Interviewer: Our target is an AMP-dependent synthetase/ligase domain-containing protein, possibly just one domain of it, and the binder is a nanobody.

The target sequence: MAALGSAATQGRLHRGDVYMPITPMFHVHAWGLPYVATLLGIKQVYPGRYLPANLLALIAREKVTFSHCVPTILHMLLEHPAAADTDLAHWKVIIGGAALPRALAQRALARGIDISMPRP

The starting nanobody: QVQLQESGGGLVQPGGSLRLSCSASGSIAGMDILGWYRQALGKQRELVANILSDGDKSYIDSVKGRFTISRDNAKNMVYLQMNSLKPEDTAVYFCNAIELEGDYSVRIYNYWGQGTQVTVSS

The predicted pose of the binder on its target:
């Protein structure tokens, strides 16, 4: 079984994961992820608007396990009251697009979120 | 690079106890998070417990009240005391350490042990 070995997933997206991108879609398409995930049968969740309440609800309802995300949206998710009642400990996130502050990284890690950064 | 090595796994009957140890090749005092994960056969690795640099601890619901994470910075050891073990606790248990470098734009260094098997069975 092939793990998706693309640089965009850093080998962290596997069969059985549920992928929800939280980054501009042109990045997702440039990485080829919709096509590769479809070929491998990985469930994909495409949110409409990137509103914290909607994203948290999708994570819980669809059991999302893998995302690309930007620091601003991660911050908004963790600040939202619904985050306290959402299981985020099974969520793997690659944080890119901007610098990730230490305080934000610490908060995400304290919730059990498996965060990583893109490689240079 | 810090190397982590787990020990203390084994076969135990339901209701029994085990204490897992994790030895680090370097200082754990500067780590932002220390944790234990587990991976049951055919499943993805899941968080079990973590302890922050300020001493705050958290646990997943299924182990609360039964498992206790602790650390000994002087000996560079992390522990997981597992009491009232159940068959569903059967898994390979991994020690994890995470180091954040920088303040404004962090880099994340993630260290894993090789795992120790815990089997809870009659």
């Amino acid at each position: 079984m092939a793990a998706l070995g693309s640089a965009a997933t850093q080998g962290r997206l596997h069969r059985g994961d549920v992928y929800m991108p939280i980054t501009p879609m042109f990045h997702v398409h440039a990485w080829g992820l919709p096509y590769v995930a479809t070929l491998l049968g990985i469930k994909q969740v495409y949110p409409g608007r990137y509103l914290p309440a909607n994203l948290l609800a999708l994570i819980a309802r669809e059991k999302v396990t893998f995302s690309h995300c930007v620091p601003t949206i991660l911050h908004m998710l963790l600040e939202h009251p619904a985050a306290a009642d959402t299981d985020l400990a099974h969520w793997k996130v690659i944080i890119g697009g901007a610098a990730l502050p230490r305080a934000l990284a610490q908060r995400a890690l304290a919730r059990g979120i498996d965060i990583s950064m893109p490689r240079p | 690079q810090v190397q982590l090595q787990e020990s203390g796994g084994g076969l135990v009957q339901p209701g029994g106890s085990l204490r897992l140890s994790c030895s680090a090749s370097g200082s754990i005092a500067g780590m932002d998070i220390l944790g234990w994960y587990r991976q049951a056969l055919g499943k993805q690795r899941e968080l079990v417990a973590n302890i922050l640099s300020d001493g705050d601890k958290s646990y997943i619901d299924s182990v609360k009240g039964r498992f206790t994470i602790s650390r000994d910075n002087a000996k560079n050891m992390v522990y997981l005391q597992m009491n009232s073990l159940k068959p569903e606790d059967t898994a390979v248990y991994f020690c994890n350490a995470i180091e954040l470098e920088g303040d404004y734009s962090v880099r994340i260094y993630n260290y894993w042990g090789q795992g120790t098997q815990v089997t809870v069975s009659s």

With residues numbered sequentially along each chain, not by an antibody scheme, where is the site?

Designer: It centres on a target helix carrying R102, A105, Q106, L109 and A110, along with the preceding loop, A99 to P101, and a nearby strand at I115. Both chains have a leucine at position 100, so I specify which is meant. All the structures and outcomes here are computed predictions, not measurements. Each mutant is compared with the template, meaning the best design so far.

Interviewer: If we make L100G in the binder's CDR3, do we lose affinity?

Designer: Yes, predicted affinity falls sharply. The binder's leucine rests against target R102, A105, Q106 and L109, and its backbone hydrogen-bonds to R102. With glycine, the nanobody cannot be placed reliably on the target. Removing the side chain probably leaves this helix face uncovered, and it may also loosen the loop.

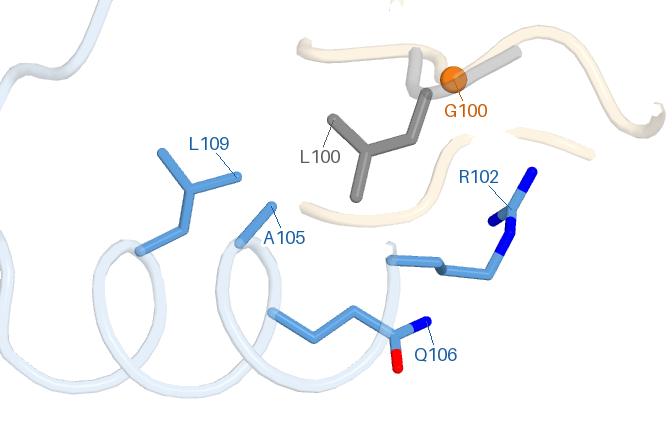
Binder L100G laid onto the template's pose, with the old side chain gray, the new residue orange, and target R102, A105, Q106 and L109 blue. Only one of the repeated predictions is pictured each time, with dashes for its possible hydrogen bonds; some don't hold up in repeat predictions, and the text doesn't count them.

Interviewer: Might the G102W mutant be expected to bind the target more poorly?

Designer: Yes, much poorer binding is expected. This CDR3 glycine hydrogen-bonds through its backbone to target R102, and the tryptophan mutant has no dependable binding arrangement. Glycine allows close approaches and unusual backbone angles, either of which a bulky ring could prevent.

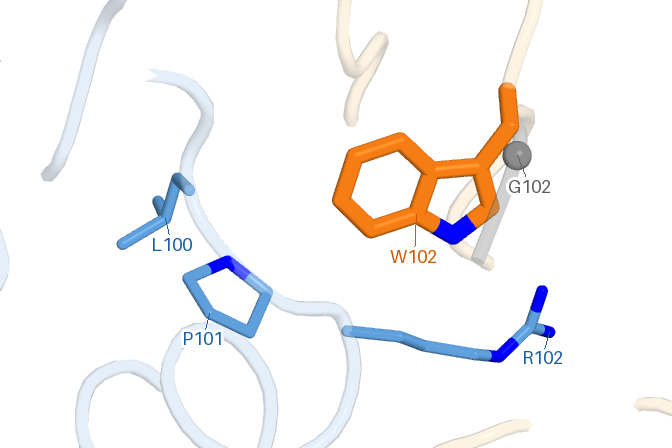
Binder G102W with target L100, P101 and R102.

Interviewer: Is L100Y deleterious to binding of the target?

Designer: Yes, it is predicted to be severely deleterious. Where the binder's leucine lies along the target helix, tyrosine yields no convincing complex, so there are no new contacts to read. Taken with glycine, this suggests that the position needs a particular fit, which a larger aromatic side chain does not supply.

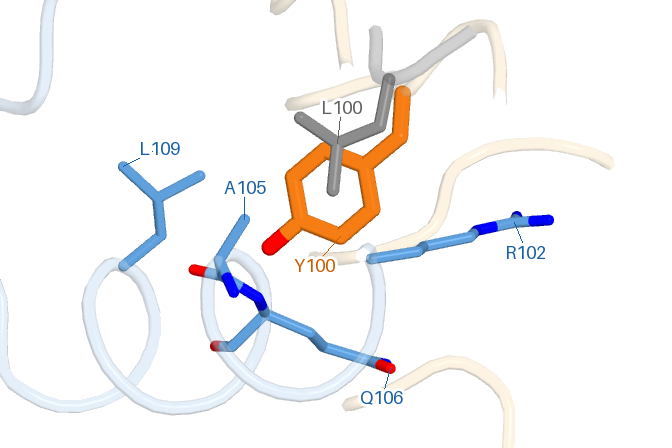
Binder L100Y with target R102, A105, Q106 and L109.

Interviewer: If we make I108F, also in CDR3, do we lose affinity?

Designer: Yes, modelled affinity drops steeply. The isoleucine sits against target I115, S116 and M117, whereas the phenylalanine mutant finds no trustworthy placement. Both side chains are hydrophobic, so I infer that shape matters, with a branched aliphatic group suiting this patch better than a flat ring.

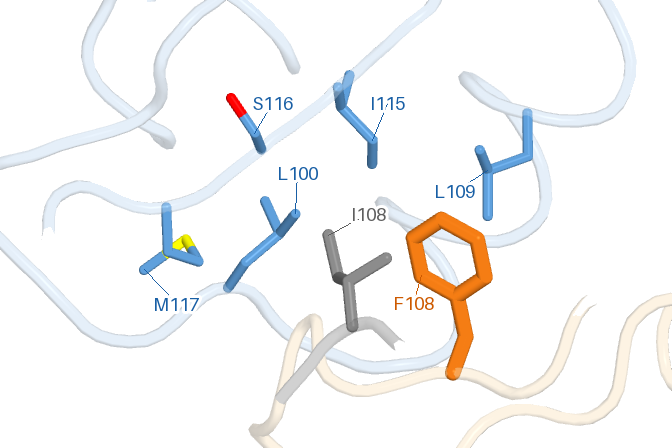
Binder I108F with target L100, L109, I115, S116 and M117.

Interviewer: Might I108D be expected to bind more poorly?

Designer: Yes, far poorer binding is expected. The isoleucine's contacts around target I115 and M117 again give way to an uncertain complex. Aspartate is short and charged, and burying it against those nonpolar side chains would probably cost it its surrounding water with little in return.

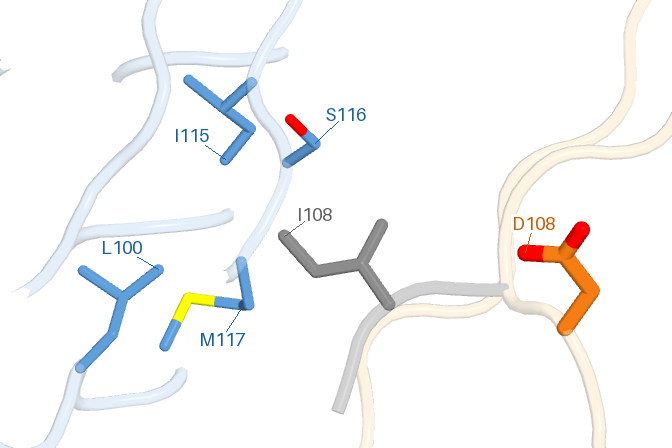
Binder I108D laid onto the template's pose, with target L100, I115, S116 and M117.

Interviewer: Is L100R in the binder deleterious?

Designer: Yes, strongly so in the prediction. The leucine's fit against the helix is replaced by no clear docking arrangement. Arginine would bring a long, positive side chain close to target R102, also positive, and to nonpolar L109. Like glycine and tyrosine, it lacks the compact hydrophobic shape this position seems to need.

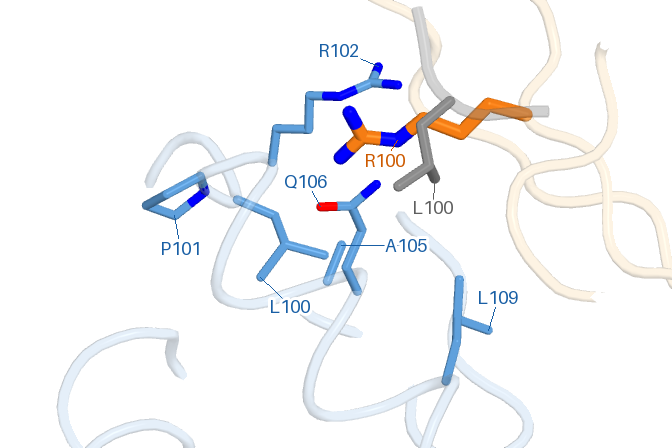
Binder L100R with target L100, P101, R102, A105, Q106 and L109.

Interviewer: If we make D32L in CDR1, do we lose affinity?

Designer: Yes, computed affinity falls. The aspartate forms a salt bridge with target R102 and a hydrogen bond to Q106. Leucine trades these for packing against target Q106 and L109, while binder L100 loses contact with target A105. The new packing apparently does not repay the lost polar interactions.

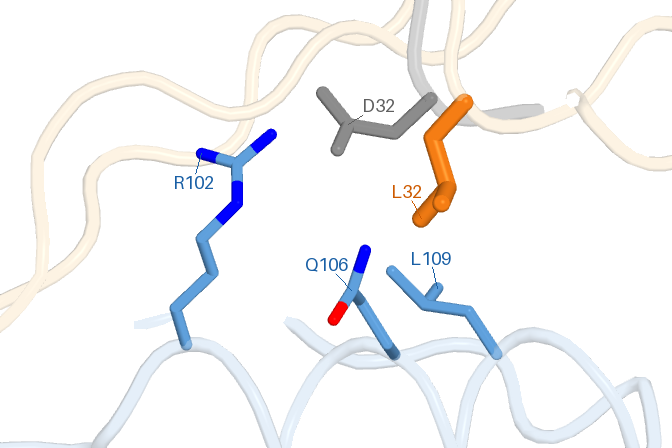
Binder D32L with target R102, Q106 and L109.

Interviewer: Might L52I, in CDR2, be expected to weaken binding?

Designer: No, predicted binding is similar. Either side chain lies against target A110, and the mutant adds a hydrogen bond from binder N50 to that alanine's backbone, without a clear overall benefit. This small hydrophobic contact seems to accept either shape. The starting design remains the template.

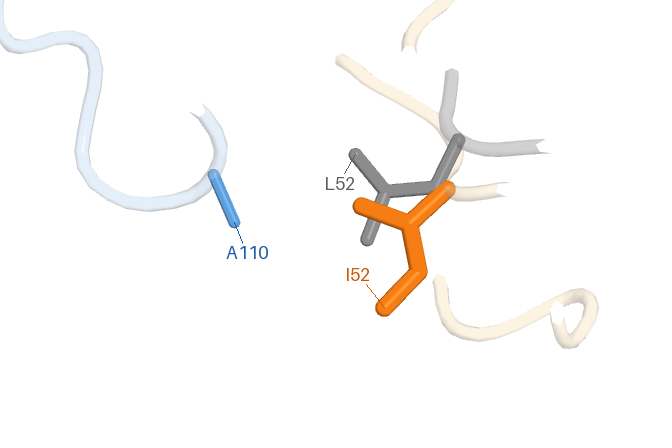
Binder L52I with target A110.

Interviewer: Is S105N, in CDR3, deleterious to binding?

Designer: No, it is predicted to be advantageous. The serine only grazes target A99 and L100. Asparagine settles against A99 and hydrogen-bonds to the backbone of target L100, plausibly because its amide reaches farther. Elsewhere, binder L47 gains contact with target A89, and binder N50 bonds to the backbone of target A110, so the benefit may not be purely local. S105N joins the template.

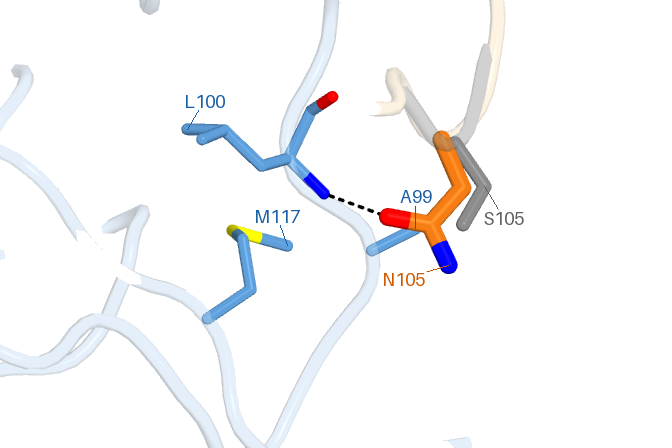
Binder S105N with target A99, L100 and M117.

Interviewer: If we make N50D on this template, do we lose affinity?

Designer: Yes, predicted affinity falls. The CDR2 asparagine hydrogen-bonds to the backbone of target A110, while aspartate merely brushes L109 and A110. Binder L47 also loses target A89, and binder L100 loses target A105. An amide can donate a hydrogen bond to a backbone carbonyl and a carboxylate cannot, which may explain the difference.

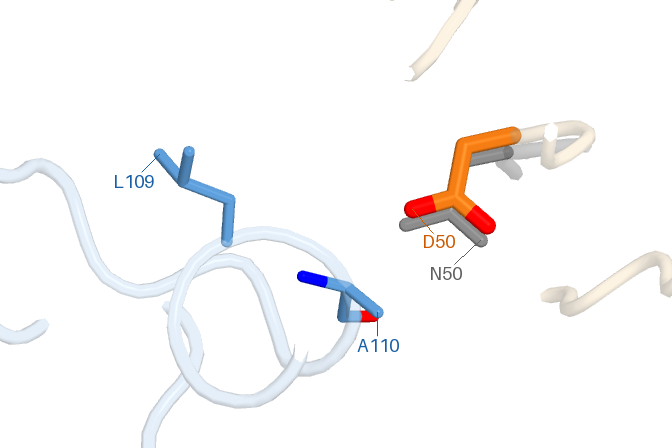
Binder N50D with target L109 and A110.

Interviewer: Might the D103Y mutant be expected to bind more poorly?

Designer: Yes, poorer binding is expected. This CDR3 position keeps its backbone-to-backbone hydrogen bond with target R102, so its own contact does not explain the result. Elsewhere, binder L47, N50 and Y104 lose their respective contacts with target A89, A110 and A99. Binder Q44 gains a hydrogen bond to target K92, and binder I108 gains contact with target S116 and M117. The nanobody may be sitting in a less favorable way.

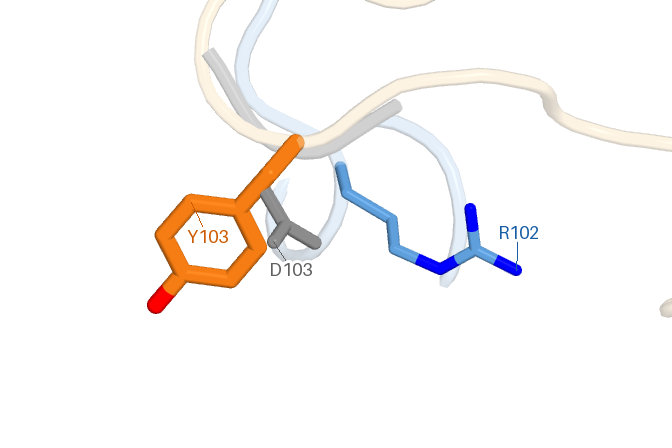
Binder D103Y with target R102.

Interviewer: Is L52I deleterious now that S105N is present?

Designer: No, it is modelled as neutral. Leucine rests on target A110 and isoleucine only skims it, which suggests that a snug fit here contributes little. The template keeps its leucine.

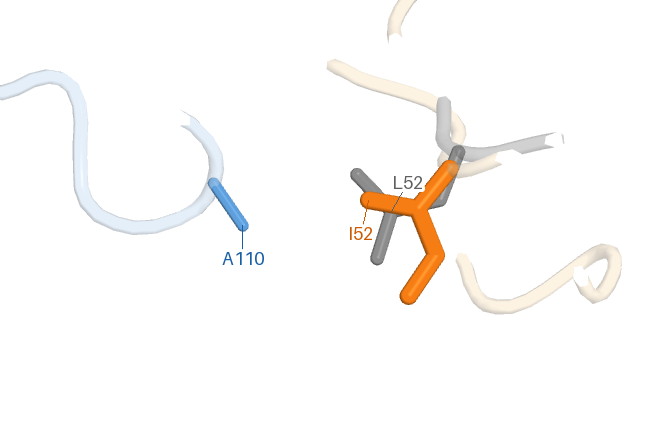
Binder L52I shown beside target A110.

Interviewer: If we make L100R with S105N in place, do we lose affinity?

Designer: Yes, expected affinity falls a long way. In the template, binder L100 still lies against target R102, A105, Q106 and L109, and with arginine no reliable complex emerges. The contacts gained with S105N apparently cannot make up for a mismatch at the helix.

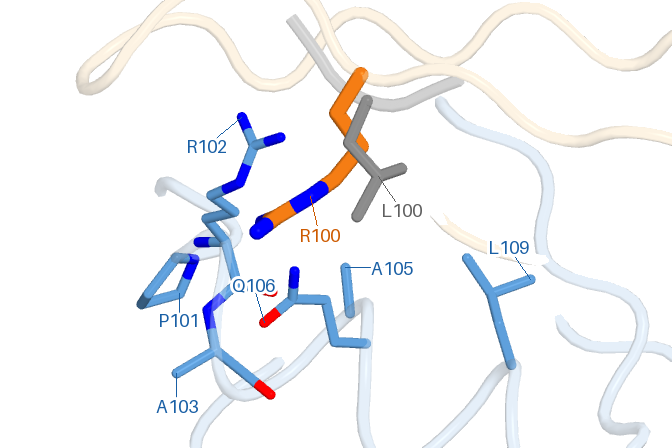
Binder L100R laid onto the template's pose, with target P101, R102, A103, A105, Q106 and L109.

Interviewer: Might I108W be expected to bind more poorly?

Designer: Yes, weaker binding is expected. In this template the isoleucine contacts target I115, while tryptophan spreads over target L100, L109, I115 and M117. However, binder L100 loses target L109, and binder N105 loses its bond to the target backbone. At target Q106, binder D32 swaps its hydrogen bond for one through its backbone, and binder I33 gains contact.

The ring seems to win contacts at its neighbours' expense. Tryptophan retains a defined complex where the smaller phenylalanine does not, but their templates differ, so I draw no simple rule about size.

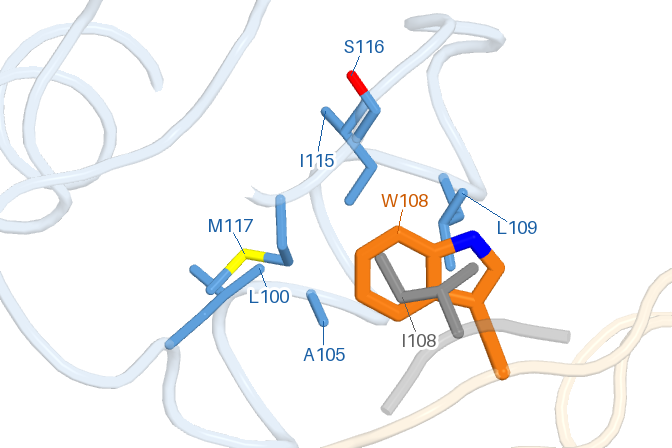
Binder I108W with target L100, A105, L109, I115, S116 and M117.

Interviewer: Is S58N, in CDR2, deleterious to binding?

Designer: No, it is computed to be advantageous. Serine has no consistent contact with the target, and asparagine just reaches target A110. Binder I108 gains contact with target L109, while binder L100 loses target A105. These small changes do not clearly explain the improvement. S58N is carried forward, making the template S105N+S58N.

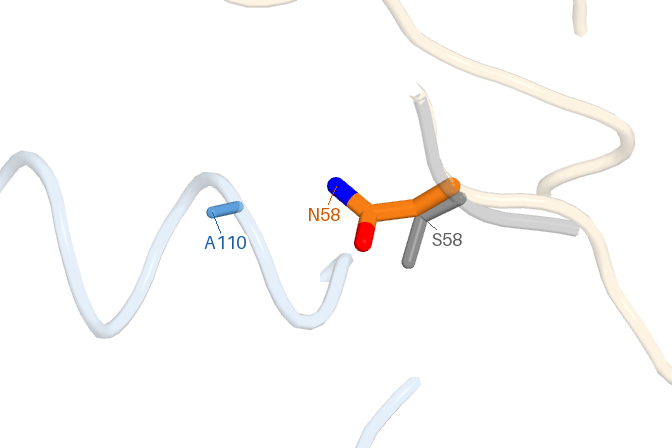
Binder S58N with target A110.

Interviewer: If we make D32Q, do we lose affinity?

Designer: Yes, modelled affinity falls. Glutamine hydrogen-bonds to target R102 and Q106 and lies against Q106, but the aspartate's salt bridge is gone. Binder I108 loses target L109, although framework residues Q44 and E46 gain hydrogen bonds to target K92 and H90. Since both leucine and glutamine fall short here, the negative charge facing target R102 is probably what matters.

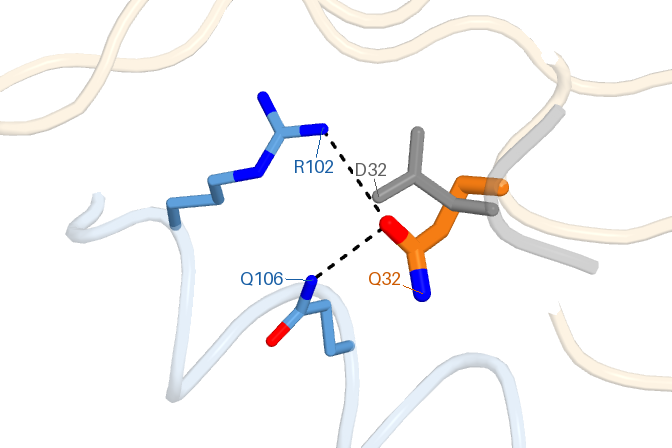
Binder D32Q with target R102 and Q106.

Interviewer: Which design comes out best overall?

Designer: The one carrying the replacements S105N+S58N. It is predicted to bind far better than the starting nanobody, with moderate confidence in the modelled interface.

Its sequence: QVQLQESGGGLVQPGGSLRLSCSASGSIAGMDILGWYRQALGKQRELVANILSDGDKNYIDSVKGRFTISRDNAKNMVYLQMNSLKPEDTAVYFCNAIELEGDYNVRIYNYWGQGTQVTVSS

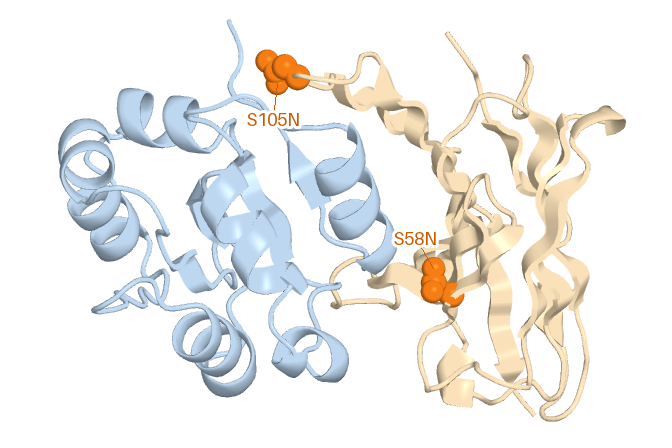
The whole final complex, with the target pale blue, the binder pale orange, and the side chains changed by S105N+S58N as orange spheres.

Interviewer: So what does this target want from a binder?

Designer: The predictions favor aliphatic side chains against the helix and neighbouring strand, above all leucine at binder position 100 and isoleucine at 108, with binder I33 and I98 also covering target L109. They favor aspartate at 32 to pair with target R102, and glycine at 102 in a CDR3 whose backbone hydrogen-bonds to target R102 and L100. Asparagine is preferred at binder positions 50 and 105, where it reaches the target backbone, and at 58 for less clear reasons. Position 52 accepts leucine or isoleucine.

In the binder, they argue against glycine, tyrosine or arginine at 100, aromatic rings or aspartate at 108, tryptophan at 102, tyrosine at 103, aspartate at 50, and losing the charge at 32. The predicted gains come from keeping the central contacts and placing modestly longer polar side chains where the binder scarcely reaches the target.